Side-chain swaps in an antibody Fv against a MerR-type domain protein

The target was an HTH merR-type domain-containing protein from Candidatus Raymondbacteria bacterium RIFOXYD12_FULL_49_13, possibly just one domain of it. Its site consisted mainly of helices and adjoining loops, mixing hydrophobic and charged side chains.

Target sequence: MTFAEKINPTTQSYSTQEIAEGLKMPAEMINKLKRIGLITPELLSDDHYSFKTVKFIEQYWSANAAKMLNVKP

Starting Fv: VH: EVQLVESGGGVVQPGGSLRLSCAVSGFTSGSYSMHWVRQAPGKGLDWVSLITSDGSDTYYADSVKGRFTISRDSSKNSLYLQMNSLRTEDTALYYCAKFRLRLTYDTVVLTDIWGQGTMVTVSS VL: DIQMTQSPSSLSASVGDRVTITCRASQSISSLVNWYQQKPGKAPKLLIYVNSNLQSGVPSRFSGSGSGTDFTLTISSLQPEDFATYYCQQLWFPTWTFGPGTKVDIK

Computed backbone of the complex, before any changes:
């Protein structure tokens, strides 16, 4: 069962740290997606994301992990 | 309401330089990216560059890497594109654009705002 | 990078026709595609975002569908103001790429 399959799809939100640990991905990569504007926290001043955004991050990471680790200008 | 107005276009010889500006009106809290996209006369859309709202990340199309520099000045709420070593194939209308995707529990909200463009002509 | 292709490159159609424009990505981009309309001398206008979401103020005759690599913009009943060039755009990588465009002309 993937992390996204375990979490509640209602109004609960998840921190960057919870997502990084659950998906076994670097928190820095989640923050990069945020800075680019591909993901946005539920409250713009914090780092908590909706279930829908967590599913997007999981899909994005599983498809692009190698490329993301090498993305630098 | 957010509006984008580009300026700084003009006519320049190959090898020359220009600096484009994008004046941003309105306030946007949180993270987003600003982009330059160009369109040669009679041609399609060609992405050029992006910068994050905090300035920490920049990306360039291969065709402009090493020649163009994207930057911003938050105190003036402005985006810039410094274009050096210009070539005839850089001739285009240059748009700035603002981007952010937000996936809430049951909605999709996209910020996708474009200016009207500024024309750059590179010719002898 | 992700290449985007469009088909057809141009078409002629009559008012009232159903028009279908397709876009193909060189790799899966999930549902991260936008569709734009552009008229001469104007900036691109967003019609459809993230595959199937209709932008505010866009008529309901426009719709988007597809997934993965294949995406479709449909105009259910073409109107005189719909003669324009249409572009798809991938949003999956921040290094955006656009389709080459589909020009829709009056027959």
């Amino acid at each position: 069962m993937t992390f996204a399959e375990k979490i509640n799809p209602t109004t609960q939100s998840y921190s960057t740290q919870e997502i990084a640990e659950g998906l076994k991905m670097p928190a820095e990569m989640i923050n990069k997606l945020k800075r680019i504007g591909l993901i946005t926290p539920e409250l713009l001043s914090d780092d908590h994301y909706s279930f829908k955004t967590v599913k997007f991050i999981e899909q994005y990471w599983s498809a692009n992990a190698a490329k993301m680790l090498n993305v630098k200008p | 309401e957010v509006q984008l107005v580009e300026s700084g276009g003009g006519v320049v010889q190959p090898g020359g330089s220009l600096r484009l500006s994008c004046a941003v009106s309105g306030f946007t809290s949180g993270s987003y990216s600003m982009h330059w996209v160009r369109q040669a006369p009679g041609k399609g859309l060609d992405w050029v560059s992006l910068i994050t709202s905090d300035g920490s990340d920049t990306y360039y199309a291969d065709s402009v890497k090493g020649r163009f520099t994207i930057s911003r000045d938050s105190s003036k709420n402005s985006l810039y594109l410094q274009m050096n070593s210009l070539r005839t194939e850089d001739t285009a209308l240059y748009y700035c654009a603002k981007f952010r995707l937000r996936l809430t529990y049951d909605t999709v909200v996209l910020t996708d705002i474009w200016g009207q463009g500024t024309m750059v002509t590179v010719s002898s | 990078d992700i290449q985007m292709t469009q088909s057809p490159s141009s078409l002629s159609a009559s008012v009232g026709d159903r028009v279908t424009i397709t876009c193909r990505a060189s790799q899966s981009i999930s549902s991260l595609v936008n569709w734009y309309q552009q008229k001469p001398g104007k900036a691109p206008k967003l019609l459809i975002y993230v595959n199937s979401n209709l932008q505010s103020g866009v008529p309901s005759r426009f719709s988007g569908s597809g997934s993965g690599t294949d995406f479709t913009l449909t105009i259910s009943s073409l109107q005189p103001e719909d003669f324009a060039t249409y572009y798809c755009q991938q949003l999956w990588f921040p290094t955006w790429t656009f389709g080459p465009g589909t020009k829709v002309d009056i027959k």

Numbering is sequential along each chain and follows no antibody scheme. All structures and binding changes here were computed, and none was measured.

At the start, heavy-chain CDR-H1 and CDR-H2 met target Lys34, Arg35 and Ile36, while CDR-H3 ran past target Gly37 and Leu38 toward Lys52. The light chain lay against target Phe56, Gln59 and Tyr60. Each trial was built on and compared with the best design so far, called the template.

Trial 1. The complex bearing heavy-chain p.Thr52Ile and p.Asp57Glu was predicted to be far looser than the starting one. Heavy-chain Thr52 had rested against target Arg35 and Ile36, and heavy-chain Asp57 had formed a salt bridge with that arginine. The variant could not be placed reliably. Since glutamate kept the charge, the trouble may have been extra size or the missing threonine hydroxyl.

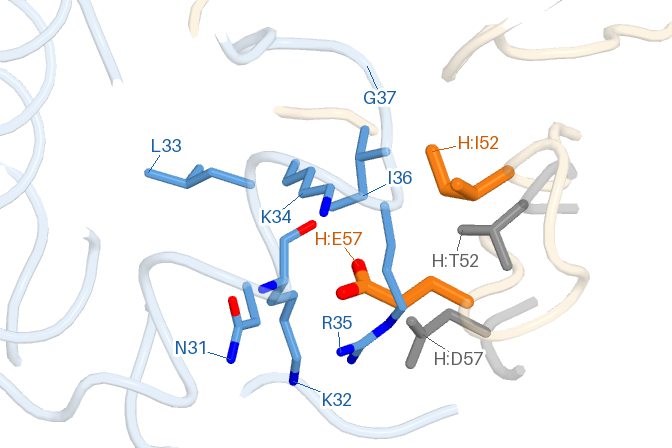
Heavy-chain p.Thr52Ile and p.Asp57Glu laid onto the template's pose near target Arg35 and Ile36, with old side chains gray, new ones orange and target residues blue. These views use one predicted model apiece and draw its polar contacts as dashes; some don't hold up in repeat predictions, and the text doesn't count them.

Trial 2. For predicted binding, heavy-chain p.Val108Asn with p.Asp112Val was beneficial, and this became the template. Heavy-chain Val108 had only grazed target Lys52, whereas asparagine, whose amide oxygen suits a lysine, hydrogen-bonded to it. Heavy-chain Asp57 also gained a salt bridge to target Lys32. Heavy-chain position 112 made no lasting contact either way, though an indirect contribution could not be excluded.

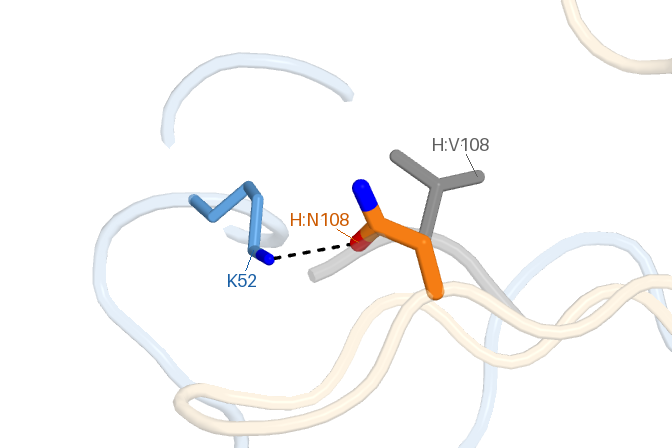
Heavy-chain p.Val108Asn beside target Lys52.

Trial 3. The expected effect on affinity of heavy-chain p.Ser29Arg and p.Tyr105Trp with light-chain p.Ser30Gln was detrimental. Heavy-chain Tyr105 had touched target Thr10 and Thr11 and hydrogen-bonded through its backbone to target Glu42. Tryptophan kept only the Thr10 contact, perhaps because its larger ring fitted poorly. The other swapped positions remained marginal, and the salt bridge to target Lys32 disappeared.

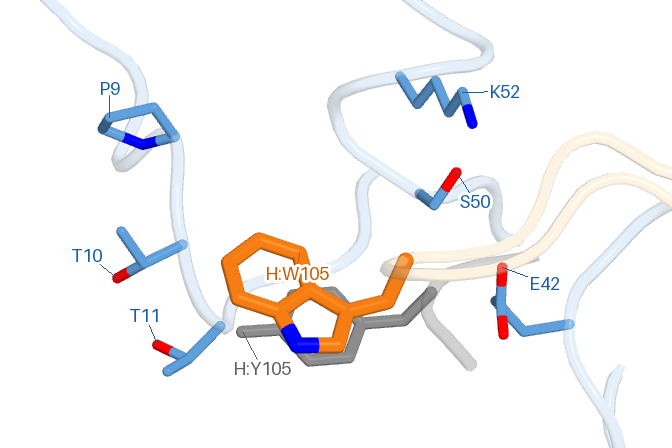
Heavy-chain p.Tyr105Trp near target Thr10, Thr11 and Glu42.

Trial 4. With heavy-chain p.Phe99Met and p.Tyr105Asn, the modelled complex was much looser than the template's. Heavy-chain Phe99 had lain against target Gly37 and Leu38, which methionine merely brushed. Heavy-chain Asn105 likewise made only glancing contacts, including with target Gln12 and Glu42. Each swap removed a ring and its packing surface, so either could have been responsible.

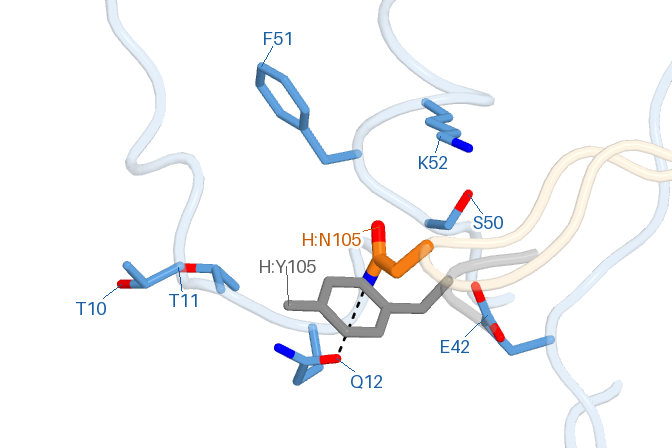
Heavy-chain p.Tyr105Asn among target Thr11, Gln12, Glu42 and Ser50.

Trial 5. For binding to the target, heavy-chain p.Ser29Leu with p.Ser31Tyr was computed to be detrimental. Heavy-chain Ser31 had fitted against target Lys34 and Arg35, but tyrosine lay against target Leu44 instead, while heavy-chain position 29 lost its faint contact with that leucine. Despite some new contacts nearby, a backbone hydrogen bond to target Ile36 and the bridge to target Lys32 went, suggesting that added bulk shifted CDR-H1.

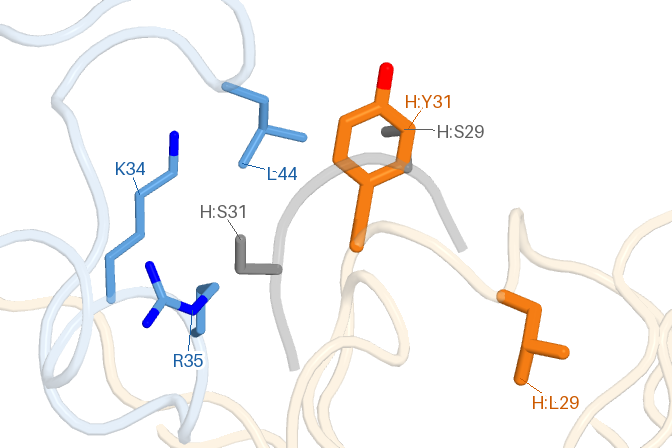
Heavy-chain p.Ser31Tyr and p.Ser29Leu with target Lys34, Arg35 and Leu44.

Trial 6. The effect of heavy-chain p.Ser29Pro, p.Phe99Tyr and p.Arg100Ala on predicted affinity was severely detrimental. Heavy-chain Phe99 had covered target Gly37 and Leu38, heavy-chain Arg100 had touched the same glycine, and the serine had been peripheral. No dependable pose emerged. A proline constraining the loop, a hydroxyl entering a nonpolar contact and the lost arginine were all plausible causes.

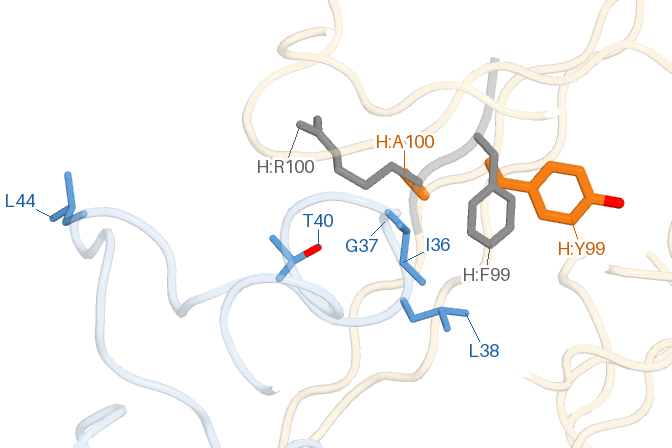
Heavy-chain p.Phe99Tyr and p.Arg100Ala near target Gly37, Leu38 and Thr40.

Trial 7. The Fv carrying heavy-chain p.Gly30Leu, p.Tyr32Phe and p.Leu103Asp was predicted to bind far more loosely, and its placement was uncertain. Heavy-chain Gly30 and Tyr32 had hardly reached the target, but the backbone of heavy-chain Leu103 had hydrogen-bonded to target Ser50 and Thr53. Aspartate is costly to shield from water and may have unsettled that stretch, although its effect was not isolated.

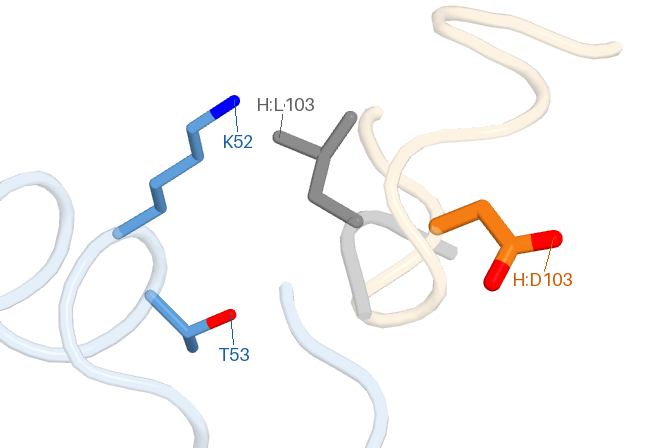
Heavy-chain p.Leu103Asp beside target Lys52 and Thr53.

Trial 8. For modelled binding, heavy-chain p.Ser56Gln with p.Arg100Tyr was strongly detrimental. Heavy-chain Ser56 had hydrogen-bonded to target Arg35, and the longer glutamine only leaned against it. Heavy-chain Tyr100 made less contact with target Gly37 than arginine had, and the bridge to target Lys32 was lost. Serine's short reach may have been what positioned its hydrogen bond.

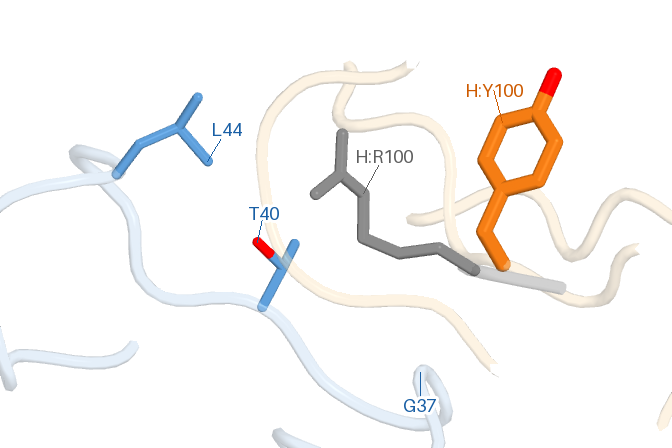
Heavy-chain p.Arg100Tyr near target Gly37, Thr40 and Leu44.

Trial 9. The expected effect of heavy-chain p.Ser33Leu, p.Ser53Trp and p.Arg102Leu was a large loss of affinity. Heavy-chain Ser33 had hydrogen-bonded to the backbone of target Ile36, and heavy-chain Ser53 had skimmed target Arg35. Heavy-chain Arg102 had contacted target Thr40 and Leu44 and bonded to the target Glu42 backbone. Leucine side chains cannot form hydrogen bonds, but without a trustworthy pose that explanation remained an inference.

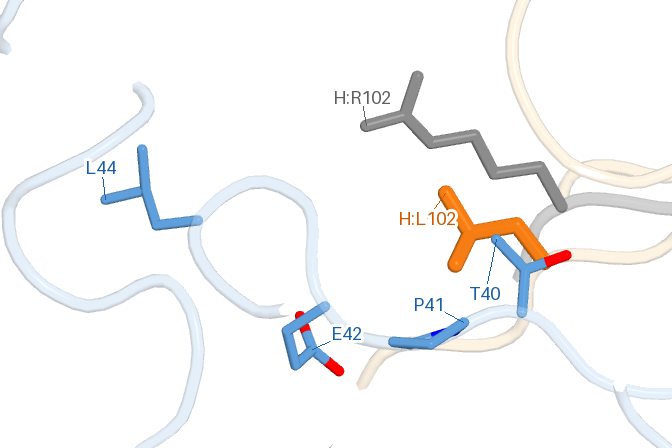
Heavy-chain p.Arg102Leu with target Thr40, Pro41, Glu42 and Leu44.

Trial 10. The complex bearing light-chain p.Ser30Gly and p.Leu91Phe was predicted to be tighter, and both swaps joined the template. Light-chain Leu91 had scarcely reached target Leu38, whereas phenylalanine settled against it, plausibly filling hydrophobic space. Light-chain position 30 gave up a faint contact with target Gln59, which gained a hydrogen bond from light-chain Ser31. Either swap could have helped, and the gain came despite lost heavy-chain hydrogen bonds to target Glu42 and Leu69.

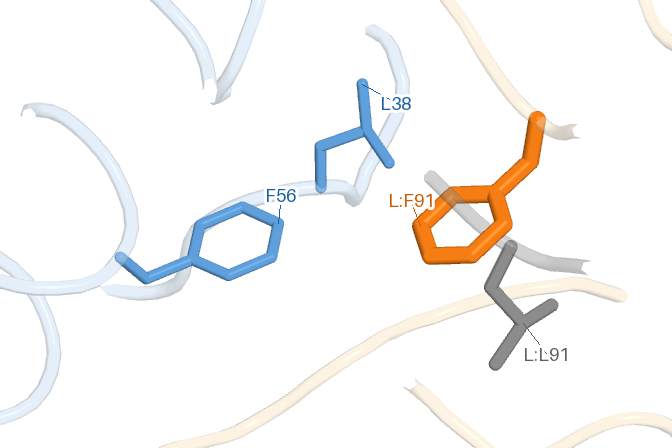
Light-chain p.Leu91Phe beside target Leu38 and Phe56.

Trial 11. For computed binding, heavy-chain p.Tyr59Leu with light-chain p.Phe93Ala was detrimental. Light-chain Phe93 had nestled among target Met29, Lys32, Ile36 and Tyr60, and alanine retained only a slight touch on Tyr60. Heavy-chain position 59 went from weak contacts to no lasting ones. Losing the phenylalanine's broad nonpolar surface seemed the likelier cause.

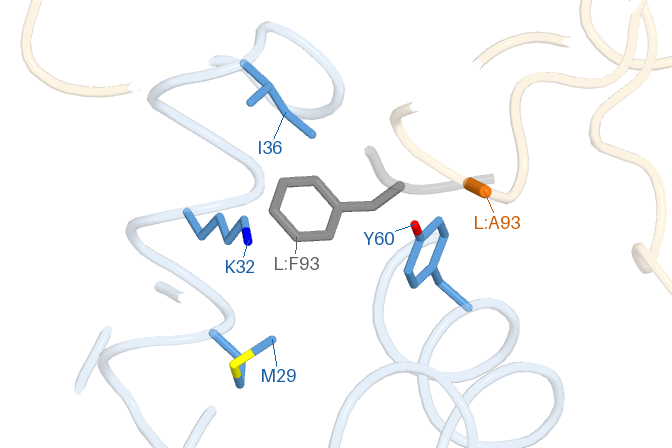
Light-chain p.Phe93Ala among target Met29, Lys32, Ile36 and Tyr60.

Trial 12. The predicted effect on affinity of heavy-chain p.Ser31Lys and p.Phe99Val with light-chain p.Leu32Arg was sharply detrimental, and the binding mode was unresolved. Judging from the old contacts, lysine would have faced the like charges of target Lys34 and Arg35, and valine offered less surface to target Leu38. Arginine would have put a charge where light-chain Leu32 had met target Phe56 and Tyr60.

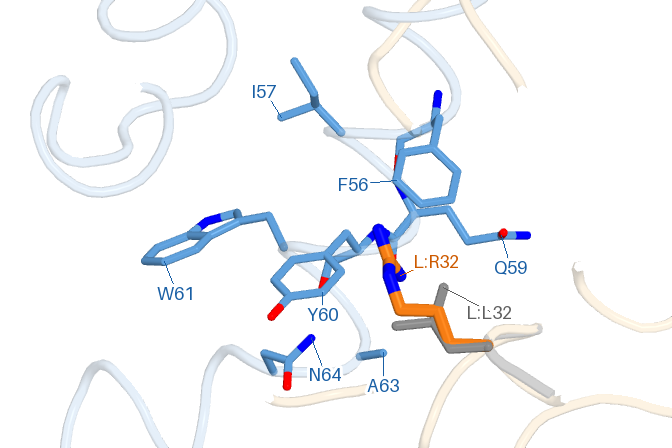
Light-chain p.Leu32Arg laid onto the template's pose near target Phe56, Gln59 and Tyr60.

Trial 13. With heavy-chain p.Leu101His and light-chain p.Leu32Arg, the complex was expected to be far looser. Heavy-chain Leu101 had sat against target Leu38 and Phe56 while its backbone bonded to target Gly37 and Thr40. The variant had no reliable pose to inspect, but both swaps made a nonpolar partner of target Phe56 polar, which probably suited that patch poorly.

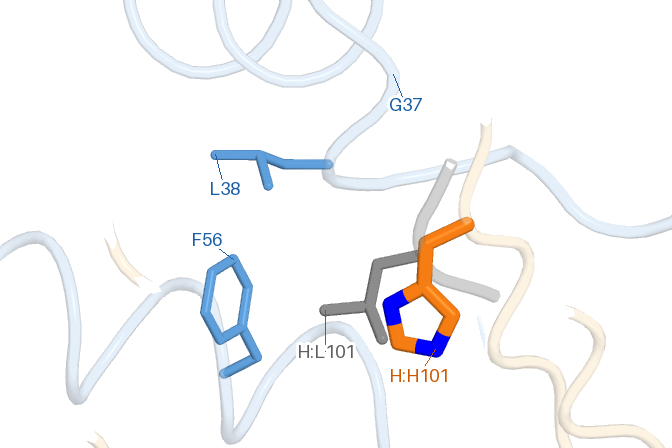
Heavy-chain p.Leu101His near target Gly37, Leu38 and Phe56.

Trial 14. For binding, heavy-chain p.Tyr32Phe with p.Leu101Glu was predicted to be highly detrimental, with no clear placement on the target. Heavy-chain Tyr32 had only skirted target Arg35, Ile36 and Gly37. A carboxylate replacing leucine against target Leu38 and Phe56 was the more obvious suspect, though heavy-chain p.Tyr32Phe had also featured in the large predicted loss of trial 7.

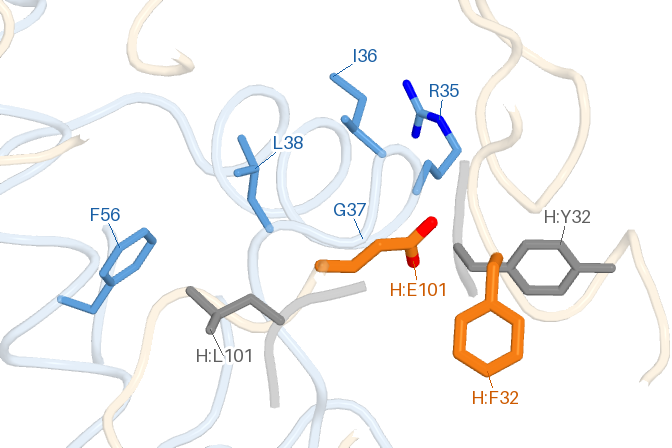
Heavy-chain p.Leu101Glu and p.Tyr32Phe laid onto the template's pose near target Arg35, Gly37, Leu38 and Phe56.

Trial 15. The expected effect on affinity of heavy-chain p.Tyr105Leu and p.Thr107Gly with light-chain p.Leu32Ile was beneficial, and all were carried forward. Heavy-chain Leu105 kept the tyrosine's packing with target Gln12, Glu42 and Ser50, exchanged target Thr11 for Phe51, and gave up a hydrogen bond to target Gln12. Heavy-chain position 107 still brushed target Lys52, and light-chain Ile32 still met target Phe56 and Tyr60. A compact hydrophobe may have fitted better beside target Phe51, but the contacts did not clearly explain the gain.

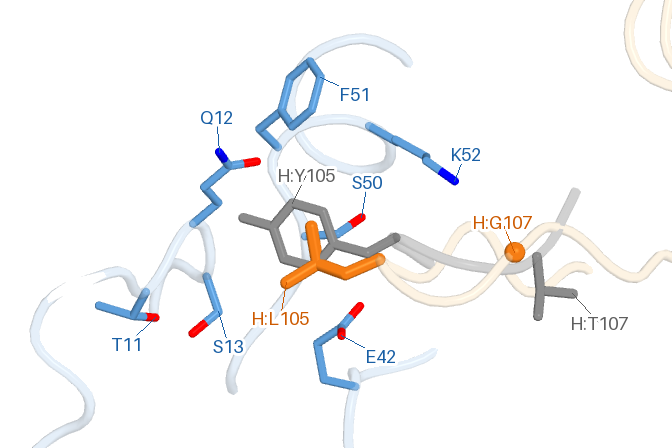
Heavy-chain p.Tyr105Leu and p.Thr107Gly with target Gln12, Glu42, Ser50, Phe51 and Lys52.

Trial 16. The complex bearing heavy-chain p.Ser33Asp and p.Leu103Ile was modelled as much looser, and its geometry was uncertain. Heavy-chain Ser33 had bonded to the target Ile36 backbone, where aspartate could not replace a hydroxyl donor. Heavy-chain Leu103 had touched target Phe56, and isoleucine's branching near the main chain might have disturbed the backbone bonds to target Ser50 and Thr53.

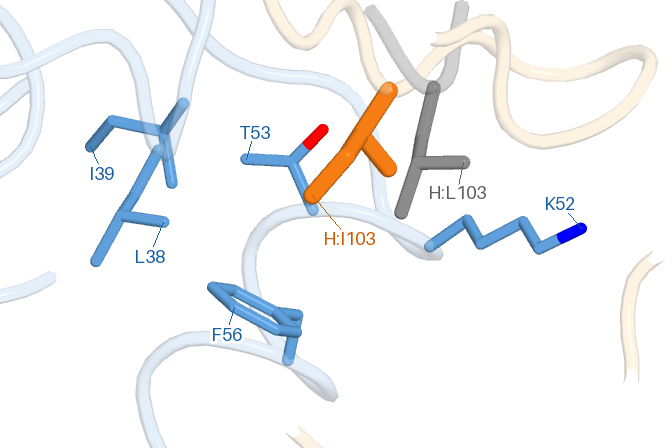
Heavy-chain p.Leu103Ile near target Leu38, Lys52, Thr53 and Phe56.

Trial 17. For predicted binding, heavy-chain p.Phe99Ser with light-chain p.Ile29Lys was detrimental. Serine gave up the ring's packing with target Gly37 and Leu38, and the bridge to target Lys32 went too. Light-chain position 29 moved from grazing target Gln59 to grazing target Ala63. Lost packing was a reasonable explanation, although different templates and companion swaps prevented ranking serine against the other replacements for heavy-chain Phe99.

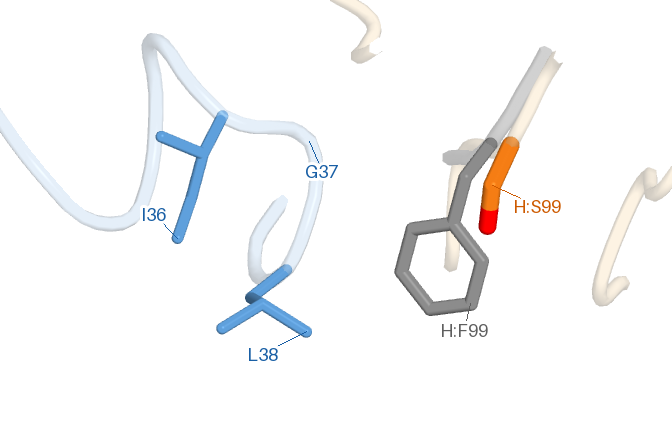
Heavy-chain p.Phe99Ser beside target Ile36, Gly37 and Leu38.

Trial 18. The computed effect on affinity of heavy-chain p.Ser31Arg, p.Ser56His and p.Tyr59Leu was detrimental. Heavy-chain Arg31 kept contact with target Lys34 but not Arg35, and heavy-chain His56 lacked the serine's hydrogen bond to target Arg35. Heavy-chain position 59 stayed marginal, and the bridge to target Lys32 broke. This basic patch appeared to prefer small polar partners.

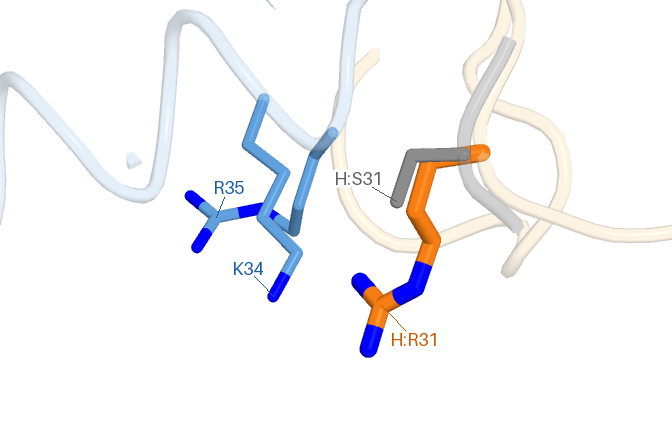
Heavy-chain p.Ser31Arg near target Lys34 and Arg35.

The best design overall came from trial 15 and was predicted to bind far better than the start, with a confidently modelled interface. It carried heavy-chain p.Tyr105Leu, p.Thr107Gly, p.Val108Asn and p.Asp112Val, plus light-chain p.Ser30Gly, p.Leu32Ile and p.Leu91Phe.

Final Fv: VH: EVQLVESGGGVVQPGGSLRLSCAVSGFTSGSYSMHWVRQAPGKGLDWVSLITSDGSDTYYADSVKGRFTISRDSSKNSLYLQMNSLRTEDTALYYCAKFRLRLTLDGNVLTVIWGQGTMVTVSS VL: DIQMTQSPSSLSASVGDRVTITCRASQSIGSIVNWYQQKPGKAPKLLIYVNSNLQSGVPSRFSGSGSGTDFTLTISSLQPEDFATYYCQQFWFPTWTFGPGTKVDIK

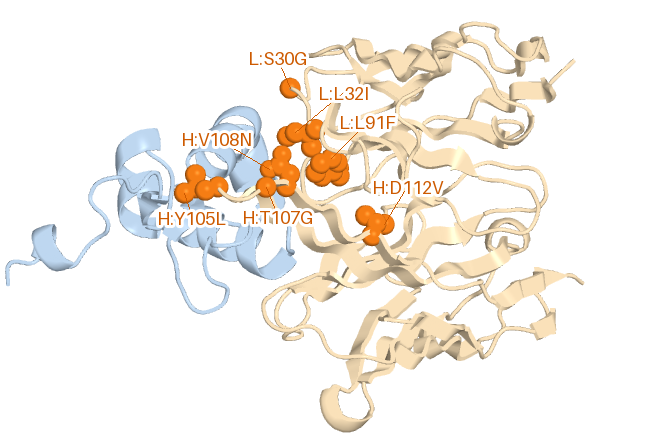
The whole final complex, with the target pale blue, the binder pale orange and side chains that differ from the start as orange spheres.

Because swaps always came in groups, the preferences at single positions remained inferences. Over target Leu38, Phe56 and Tyr60, the predictions favored a hydrophobic cover, with phenylalanine at heavy-chain 99 and light-chain 91 and 93, leucine at heavy-chain 101 and 103, and an aliphatic residue at light-chain 32. They also favored leucine at heavy-chain 105 beside target Phe51, and a hydrogen-bond acceptor such as heavy-chain Asn108 facing target Lys52.

Along target Lys32 to Ile36, the predictions favored short polar residues, namely heavy-chain Ser31, Ser33, Thr52 and Ser56, with heavy-chain Asp57 bridging target Lys32 and Arg35. They argued against adding bulk or positive charge there, putting charged residues on the hydrophobic patch, removing the phenylalanine rings that covered it, or disturbing heavy-chain 101 to 103, where the CDR-H3 backbone bonded to the target.